Biochemist: The target is a Bacteroidota acyltransferase, possibly a single domain: MGIFKKLYLLIFLPLNLLKLRLFRVKHGKVTIFGPLLIINRGHMVLGDRARINSGKYKNPIGGDTRSSIMVKNNASLVIGTNLRMSNSAIYCAQAITFGNNVMIGGSCKIWDSDFHPIDPDVRLATPNEGYKTAPIHIADNVFIGGASIILKGTTIGENSVIGAGSVVSGTIPPNEIWGGNPARFIKKLK

The starting design is a 94-residue minibinder: GFDFDDDDDDDFDDVISYLKSLYESLKDEADDPDNSFLKEMLKMLEKLIKILQAMKSGKDDEEYEKNFEAFDNLIDDFADFFDKFLDEEDDDRR

The two are predicted to dock like this:
């Protein structure tokens, strides 16, 4: 591995940790490779042993994009232990919780907000007001396949698997595999 | 477990010490004219160290906020610098 690749992989480690502290993120011992985009204006907890890959070299499926985390004012993002996430985005405008041992494949997007009103008359008049949010809950040991979108109000039960390229809303029971757009039941794990 | 340490100057000292150690480890290689990117990287590293030192010593909320913005912008510049260099390296291999 060339010296510049090693520098890229190593130099952001301490800088990312300092950014977490400066944004008042409560965190355990975590490892964040590459340049993390993060803004925390609310409450954020990142549990022990989290591993986040951002930018180049650590996830070839992620397309070299930077991982991003946005926590809005008065919002709450709580992540348990042992998170693995690559080149993915989390936008938290209300509340998002992850249990322990959650794996998020490359290029996933998770948002608990509509960003804009669905009603066309409201959207034309006040495009950045009057939109809905709903909390997301992802339980322990969930695996979210790459290139998936998790929409507002989603609950995913423990141990469940989301197939790659899925668009997920609603409630997914524990111990099941779901996939597609919209995501639907595929099979039970047990 | 979470890290329950309050904000303190030891975090700035630890990061500053790490960056200074990295600077010293690369200084001799950056004197090679074939390593012009290392020279530019070390200049950015010096700026980063200076910003972190200013943030550590500052007590004015307005100056701290200005330095924090400068720190965040410089990290983005660092990332863009690496991305540009690594893209050029890949093109040269073709």
């Amino acid at each position: 591995m060339g010296i510049f690749k090693k520098l890229y992989l190593l130099i952001f480690l301490p800088l990312n940790l300092l950014k977490l502290r400066l944004f008042r993120v409560k965190h355990g011992k975590v490892t964040i490779f590459g340049p993390l985009l993060i803004i925390n204006r609310g409450h954020m907890v990142l549990g022990d042993r989290a591993r986040i890959n951002s930018g180049k070299y650590k996830n070839p499926i992620g397309g070299d994009t930077r991982s991003s985390i946005m926590v809005k004012n008065n919002a709450s993002l709580v992540i348990g232990t042992n998170l693995r996430m690559s080149n993915s985005a989390i936008y938290c405008a209300q509340a998002i919780t992850f249990g322990n041992n959650v794996m998020i494949g490359g290029s996933c997007k998770i948002w608990d907000s509509d960003f804009h009103p669905i009603d066309p008359d409201v959207r034309l008049a006040t495009p950045n007001e009057g939109y809905k949010t709903a909390p997301i809950h992802i339980a322990d040991n969930v695996f979210i396949g790459g290139a998936s979108i998790i929409l507002k109000g989603t609950t995913i039960g423990e141990n469940s698997v989301i197939g790659a390229g899925s668009v997920v809303s609603g409630t997914i029971p524990p111990n099941e595999i779901w996939g597609g757009n919209p995501a639907r039941f595929i099979k039970k794990l047990k | 477990g979470f890290d329950f340490d309050d904000d303190d100057d030891d975090d700035f000292d630890d990061v500053i010490s790490y960056l200074k150690s990295l600077y010293e480890s690369l200084k001799d290689e950056a004197d090679d004219p074939d390593n012009s990117f290392l020279k530019e990287m070390l200049k950015m590293l010096e700026k980063l160290i200076k910003i972190l030192q200013a943030m550590k010593s500052g007590k004015d909320d307005e100056e701290y906020e200005k330095n924090f913005e400068a720190f965040d912008n410089l990290i983005d510049d660092f990332a863009d610098f690496f991305d540009k260099f690594l893209d050029e390296e890949d093109d040269d291999r073709r």

Where is the site?

Structural biologist: The binder's three helices cover the target's greasy N-terminal helical stretch and nearby loops bearing Pro35, Lys56 and Arg66. Every structure, gain, loss and tie here is computed, not measured.

Biochemist: Does the first step, p.Asp72Gln + p.Phe85Thr in the binder, predict a better or worse binder?

Structural biologist: Neither; it stays comparable. In helix 3, Gln72 trades a salt bridge with target Lys19 for contact with target Phe23, while Thr85 still meets target Phe4. We keep the starting design.

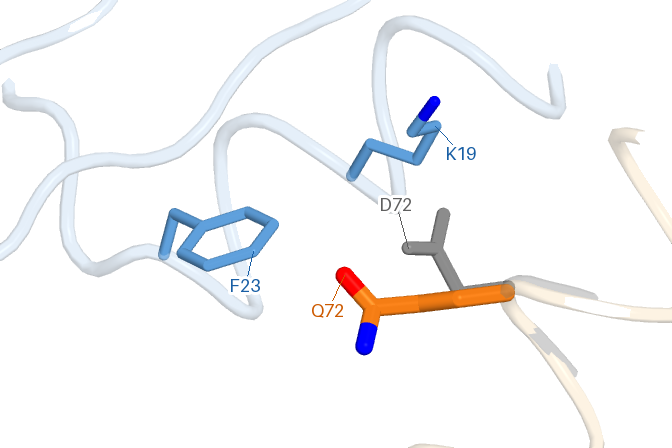
p.Asp72Gln near target Lys19 and Phe23, with the old side chain gray, the new orange and target residues blue. In every panel, a dashed line is a polar contact in that particular model; only those that persist from model to model count as bonds in the text.

Biochemist: Is p.Asp72Gln + p.Ile75Glu predicted to be beneficial?

Structural biologist: Yes, greatly, making this the best design so far. Ile75 lay against target Phe12 and Leu15. In a shifted pose, Glu75 touches target Phe12 and Pro35 and forms salt bridges with target Lys19 and Arg66. Gln72 gives up its bridge and hydrogen-bonds through backbone to target Arg66. An acid between two positive groups plausibly helps, though neither mutation is isolated.

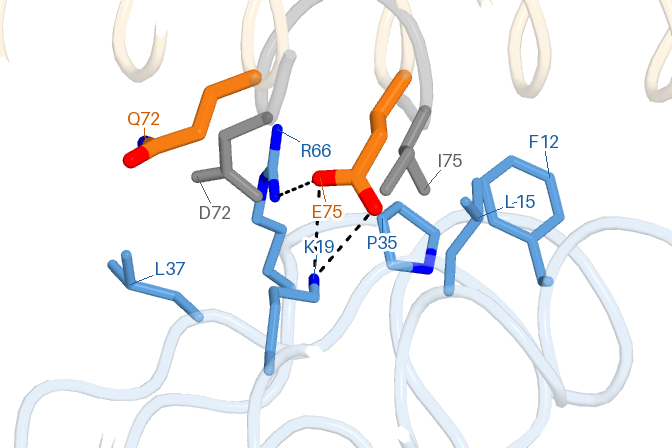
p.Ile75Glu + p.Asp72Gln near target Phe12, Lys19, Pro35 and Arg66, with the old binder laid onto the new pose.

Biochemist: True or false: p.Phe4Leu + p.Asp83Val changes predicted binding very little.

Structural biologist: False; it improves, and both carry forward. The binder's loop residue 4 loosens its contact with target Leu22, and Val83 rests against target Lys56 as the aspartate did. These contacts don't explain the gain.

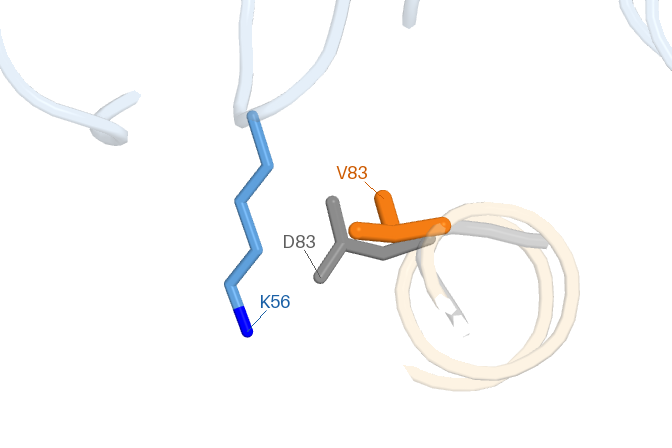
p.Asp83Val beside target Lys56.

Biochemist: Would p.Leu4Glu + p.Glu75His give a stronger or weaker binder?

Structural biologist: Much weaker, by prediction. Glu4 loses the leucine's faint contacts. His75 hydrogen-bonds to target Lys19 but replaces neither salt bridge, suggesting that the negative charge matters.

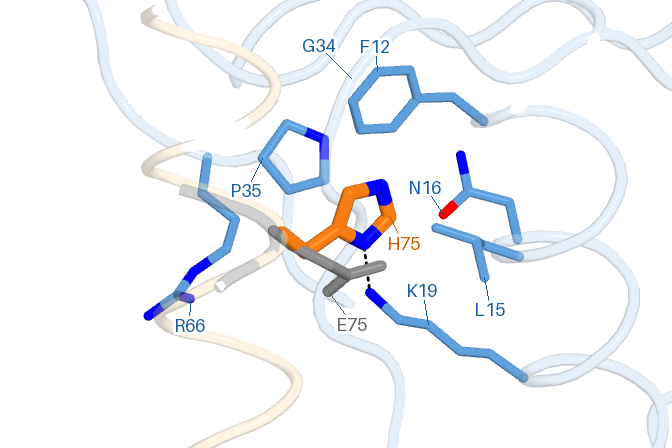
p.Glu75His near target Phe12, Lys19, Pro35 and Arg66.

Biochemist: Would p.Leu19Met + p.Leu26Ile be preferred over the best design so far?

Structural biologist: No; neither is predicted to bind better. In helix 1, Met19 reaches target Ile11, Pro14 and Leu15, where leucine only grazed the last. Ile26 loses a light touch on target Leu7. Ties like this aren't kept.

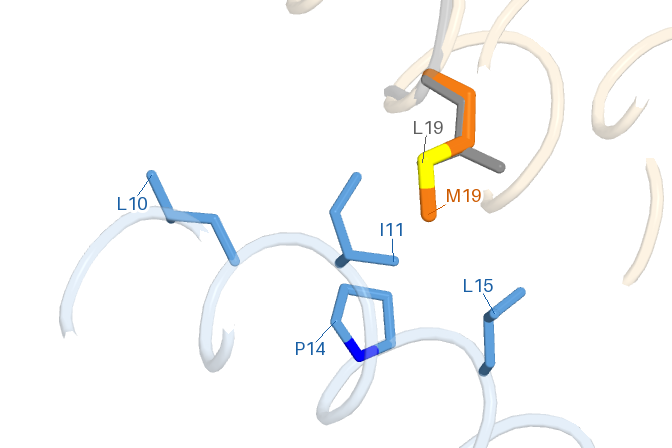
p.Leu19Met near target Ile11, Pro14 and Leu15.

Biochemist: Does p.Asp80Trp + p.Phe85Leu leave predicted affinity intact?

Structural biologist: No, it drops. Leu85 preserves contact with target Phe4, but Trp80 merely leans on target Lys56, which Asp80 paired with by charge. That lost salt bridge may be the cost.

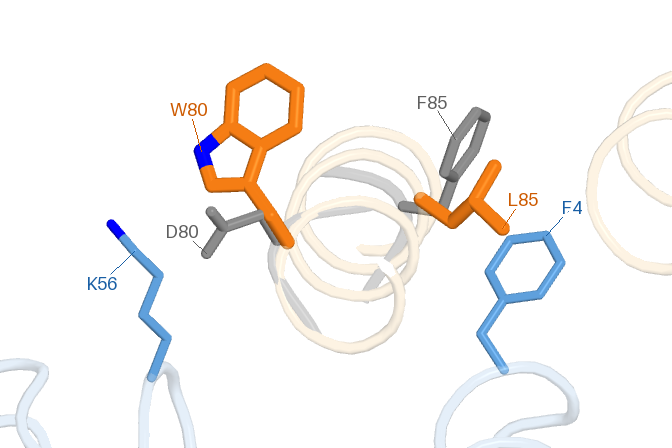
p.Phe85Leu + p.Asp80Trp with target Phe4 and Lys56.

Biochemist: Is p.Leu26Asn + p.Phe82Met modelled as better or worse?

Structural biologist: Worse. Residue 26 skims target Leu7 either way. Phe82 in helix 3 sat against target Leu7, Tyr8 and Ile11, and methionine misses Ile11. A flexible chain probably fills this hydrophobic patch less well than a ring.

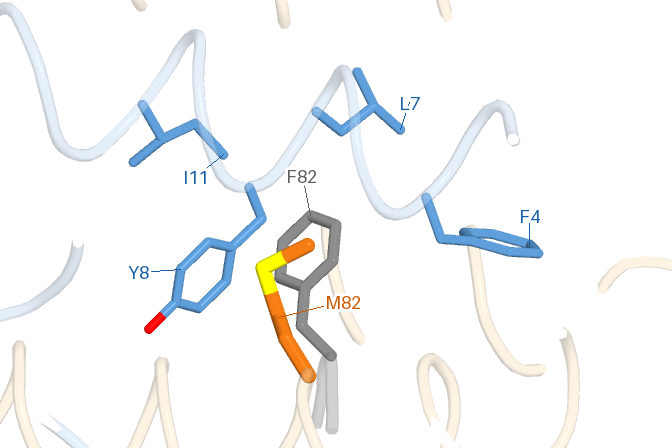
p.Phe82Met near target Leu7, Tyr8 and Ile11.

Biochemist: Can p.Phe12Met + p.Glu75Tyr be regarded as beneficial?

Structural biologist: No, it is predicted to be detrimental. The pose shifts, and Met12 keeps target Leu18 but loses target Leu22. Tyr75 hydrogen-bonds to target Asn16 and the target's Leu36 backbone, yet forfeits both salt bridges, apparently a poor exchange.

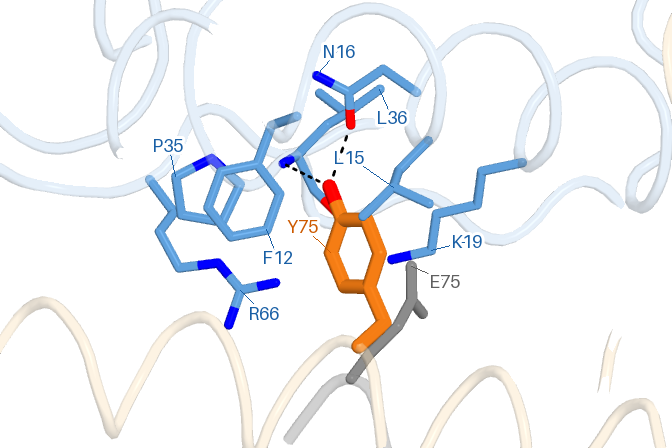
p.Glu75Tyr near target Asn16, Lys19, Leu36 and Arg66, with the old binder laid onto the new pose.

Biochemist: True or false: p.Asp76Ala + p.Phe82His hardly changes modelled binding.

Structural biologist: False; it deteriorates sharply. Ala76 touches target Arg66 without the aspartate's salt bridge. His82 gains hydrogen bonds to the target's Phe4 and Tyr8 backbone but loses target Ile11. A polar ring may be unwelcome amid these greasy side chains.

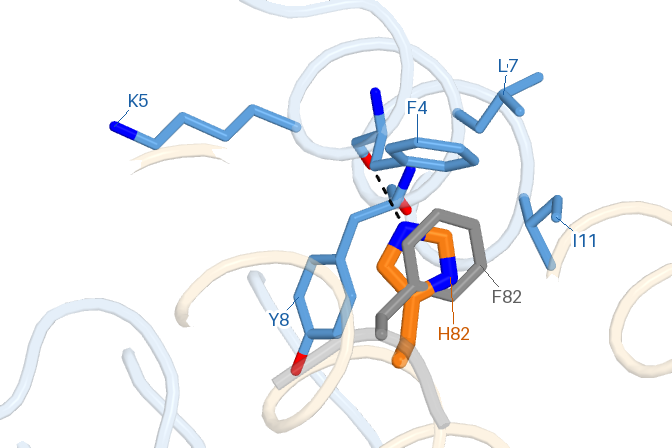
p.Phe82His near target Phe4, Leu7, Tyr8 and Ile11.

Biochemist: With p.Asp5Glu + p.Met41Leu, is predicted binding stronger or weaker?

Structural biologist: Neither. Glu5 loses the loop's salt bridge to target Arg24, and Leu41 in helix 2 only brushes target Leu7 and Ile11, which methionine pressed against. New contacts from binder Leu26 and Leu45 to those two residues may compensate.

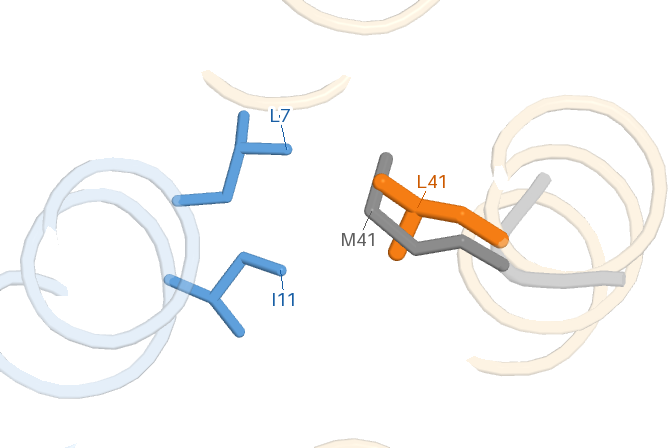
p.Met41Leu beside target Leu7 and Ile11.

Biochemist: Would the predictions prefer p.Asp11Lys + p.Phe82Tyr?

Structural biologist: No, they favor the best design so far. Lys11 puts a like charge beside target Arg21, ending a salt bridge. Tyr82 keeps target Tyr8 but swaps target Leu7 and Ile11 for target Lys5. Either change could hurt.

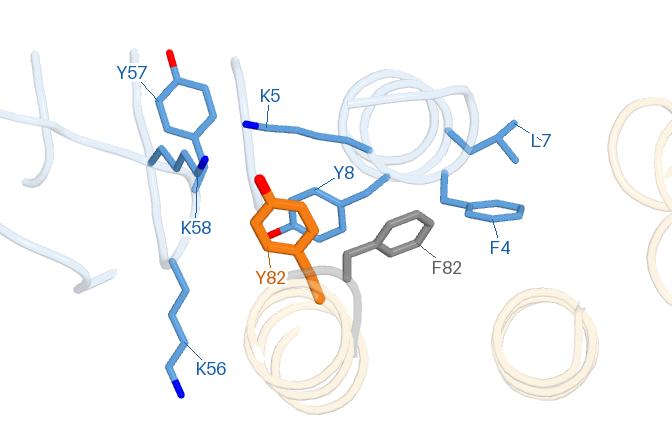
p.Phe82Tyr near target Lys5, Leu7 and Tyr8.

Biochemist: Is computed affinity intact after p.Tyr64Gln + p.Glu75Arg?

Structural biologist: No, it falls steeply, and no reliable pose emerges. Tyr64 had only grazed target Leu22, so I suspect repulsion between Arg75 and the glutamate's former partners, target Lys19 and Arg66.

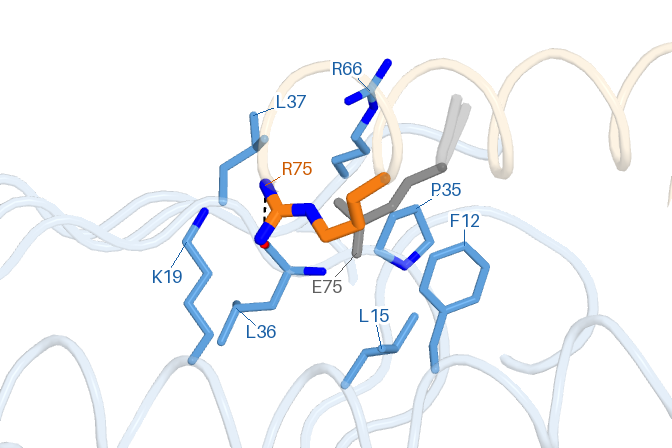
p.Glu75Arg near target Lys19 and Arg66.

Biochemist: Should we expect a better or worse binder from p.Phe68His + p.Phe82Tyr?

Structural biologist: Far worse, with placement too uncertain to read contacts. Binder Phe68 had rested on target Phe23, and binder Phe82 on the patch around target Leu7. Making both rings more polar probably weakens both ends of helix 3's grip.

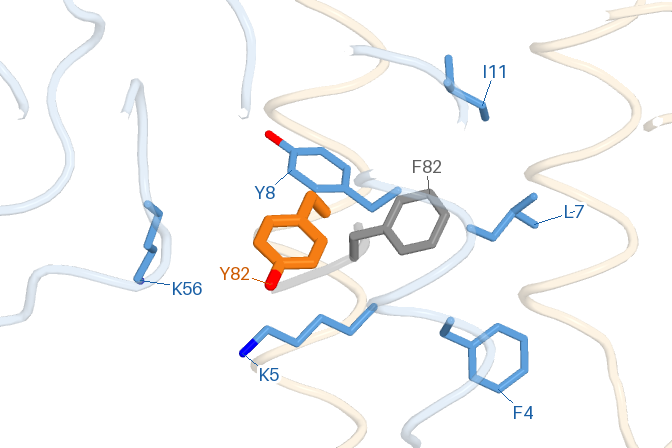
p.Phe82Tyr near target Leu7, Tyr8 and Ile11.

Biochemist: Does p.Leu19Gly + p.Glu75Lys benefit predicted engagement?

Structural biologist: No, it is highly detrimental, again without a trustworthy pose. Lysine reverses the charge facing target Lys19 and Arg66. Binder Leu19 scarcely reached target Leu15, but glycine could destabilize helix 1.

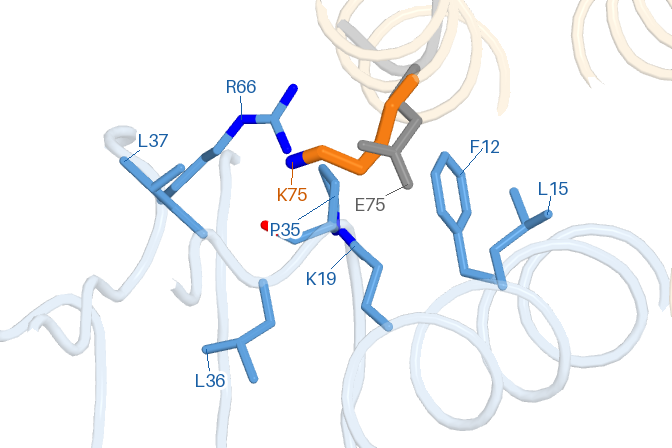
p.Glu75Lys near target Lys19 and Arg66, with the variant laid onto the earlier design's pose.

Biochemist: True or false: p.Met41Asn + p.Glu89Asp makes little predicted difference.

Structural biologist: False; it is far worse. Polar Asn41 loses target Leu7 and hardly meets target Ile11. Glu89 hydrogen-bonded to the backbone of target Ile3, Phe4 and Lys5, as if capping that helix. Asp89, one carbon shorter, makes no stable contact, so reach seems to matter.

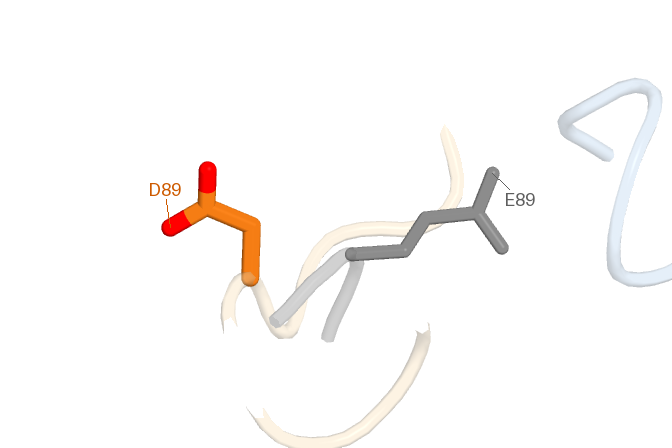
p.Glu89Asp, with the old binder laid onto the new pose and no target residue close enough to draw.

Biochemist: Would p.Asp76Met + p.Ala79Asp come out stronger or weaker?

Structural biologist: Stronger in prediction, so both carry forward. Met76 replaces a salt bridge to target Arg66 with packing against that residue and target Pro35. Ala79 simply touched target Phe12 and Pro35; Asp79 hydrogen-bonds to target Tyr8 and the target's Lys56 backbone. These additions seem to outweigh the losses, which include Glu75's bridge to target Arg66 and Phe82's contact with target Ile11.

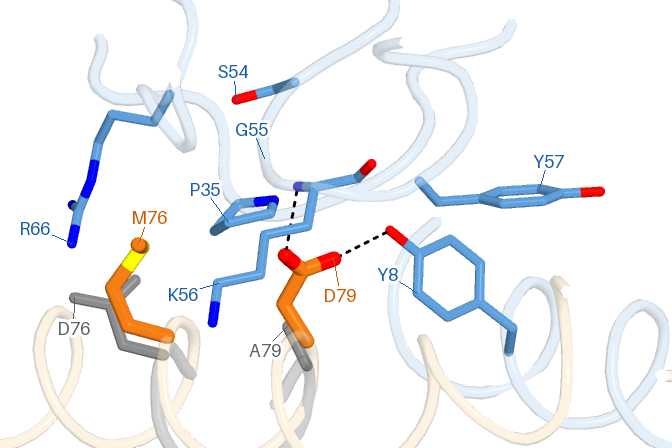
p.Ala79Asp + p.Asp76Met near target Tyr8, Pro35, Lys56 and Arg66.

Biochemist: Is p.Met41Leu + p.Phe85Thr preferable to that design?

Structural biologist: No; predicted binding is similar, so it isn't kept. Leu41 meets target Leu7 more lightly than methionine, and Thr85 retains target Phe4, suggesting that a ring is dispensable there.

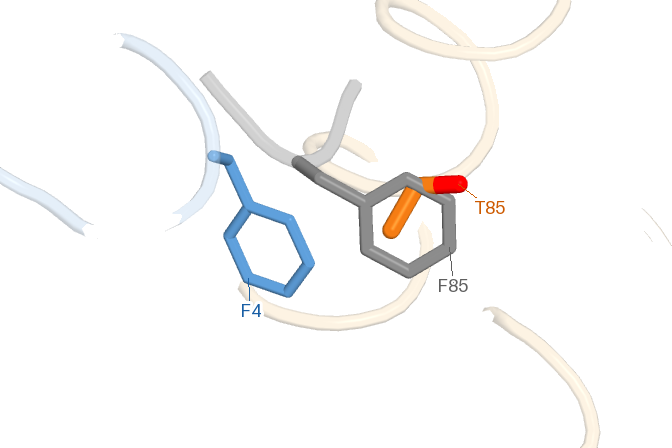
p.Phe85Thr beside target Phe4.

Biochemist: Which design is best overall?

Structural biologist: The one carrying p.Phe4Leu + p.Asp72Gln + p.Ile75Glu + p.Asp76Met + p.Ala79Asp + p.Asp83Val, predicted to bind far better than the start, with a confident interface: GFDLDDDDDDDFDDVISYLKSLYESLKDEADDPDNSFLKEMLKMLEKLIKILQAMKSGKDDEEYEKNFEAFQNLEMDFDDFFVKFLDEEDDDRR

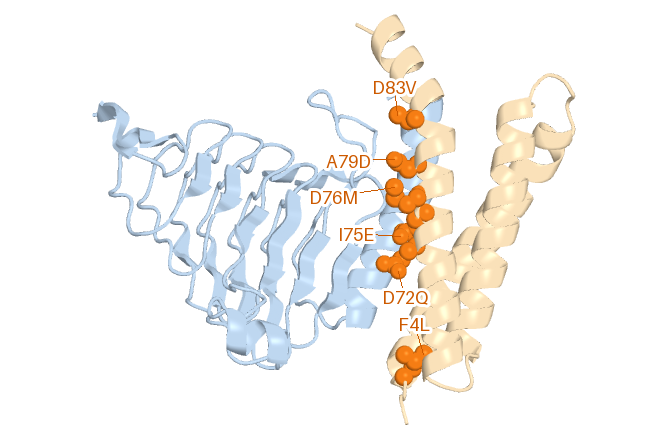
The final complex, with the target pale blue, the binder pale orange and side chains differing from the start as orange spheres.

Biochemist: So what does this target want from a binder?

Structural biologist: The predictions favor hydrophobic cover for its helical stretch, from binder Phe12, Phe68, Phe71, Phe78, Phe82 and Leu86, edged with well-placed acids. Those are Glu75 for target Lys19, Asp11 for target Arg21, Asp80 for target Lys56, Asp79 for target Tyr8, and the long Glu89 for the target's N-terminal backbone. Methionine suits binder position 76, leucine is tolerated at 41, and threonine at 85.

They disfavor losing or reversing the charge at binder position 75, replacing Phe82 with methionine or polar rings, and shortening Glu89. Because the mutations came in pairs, each single-residue preference remains an inference.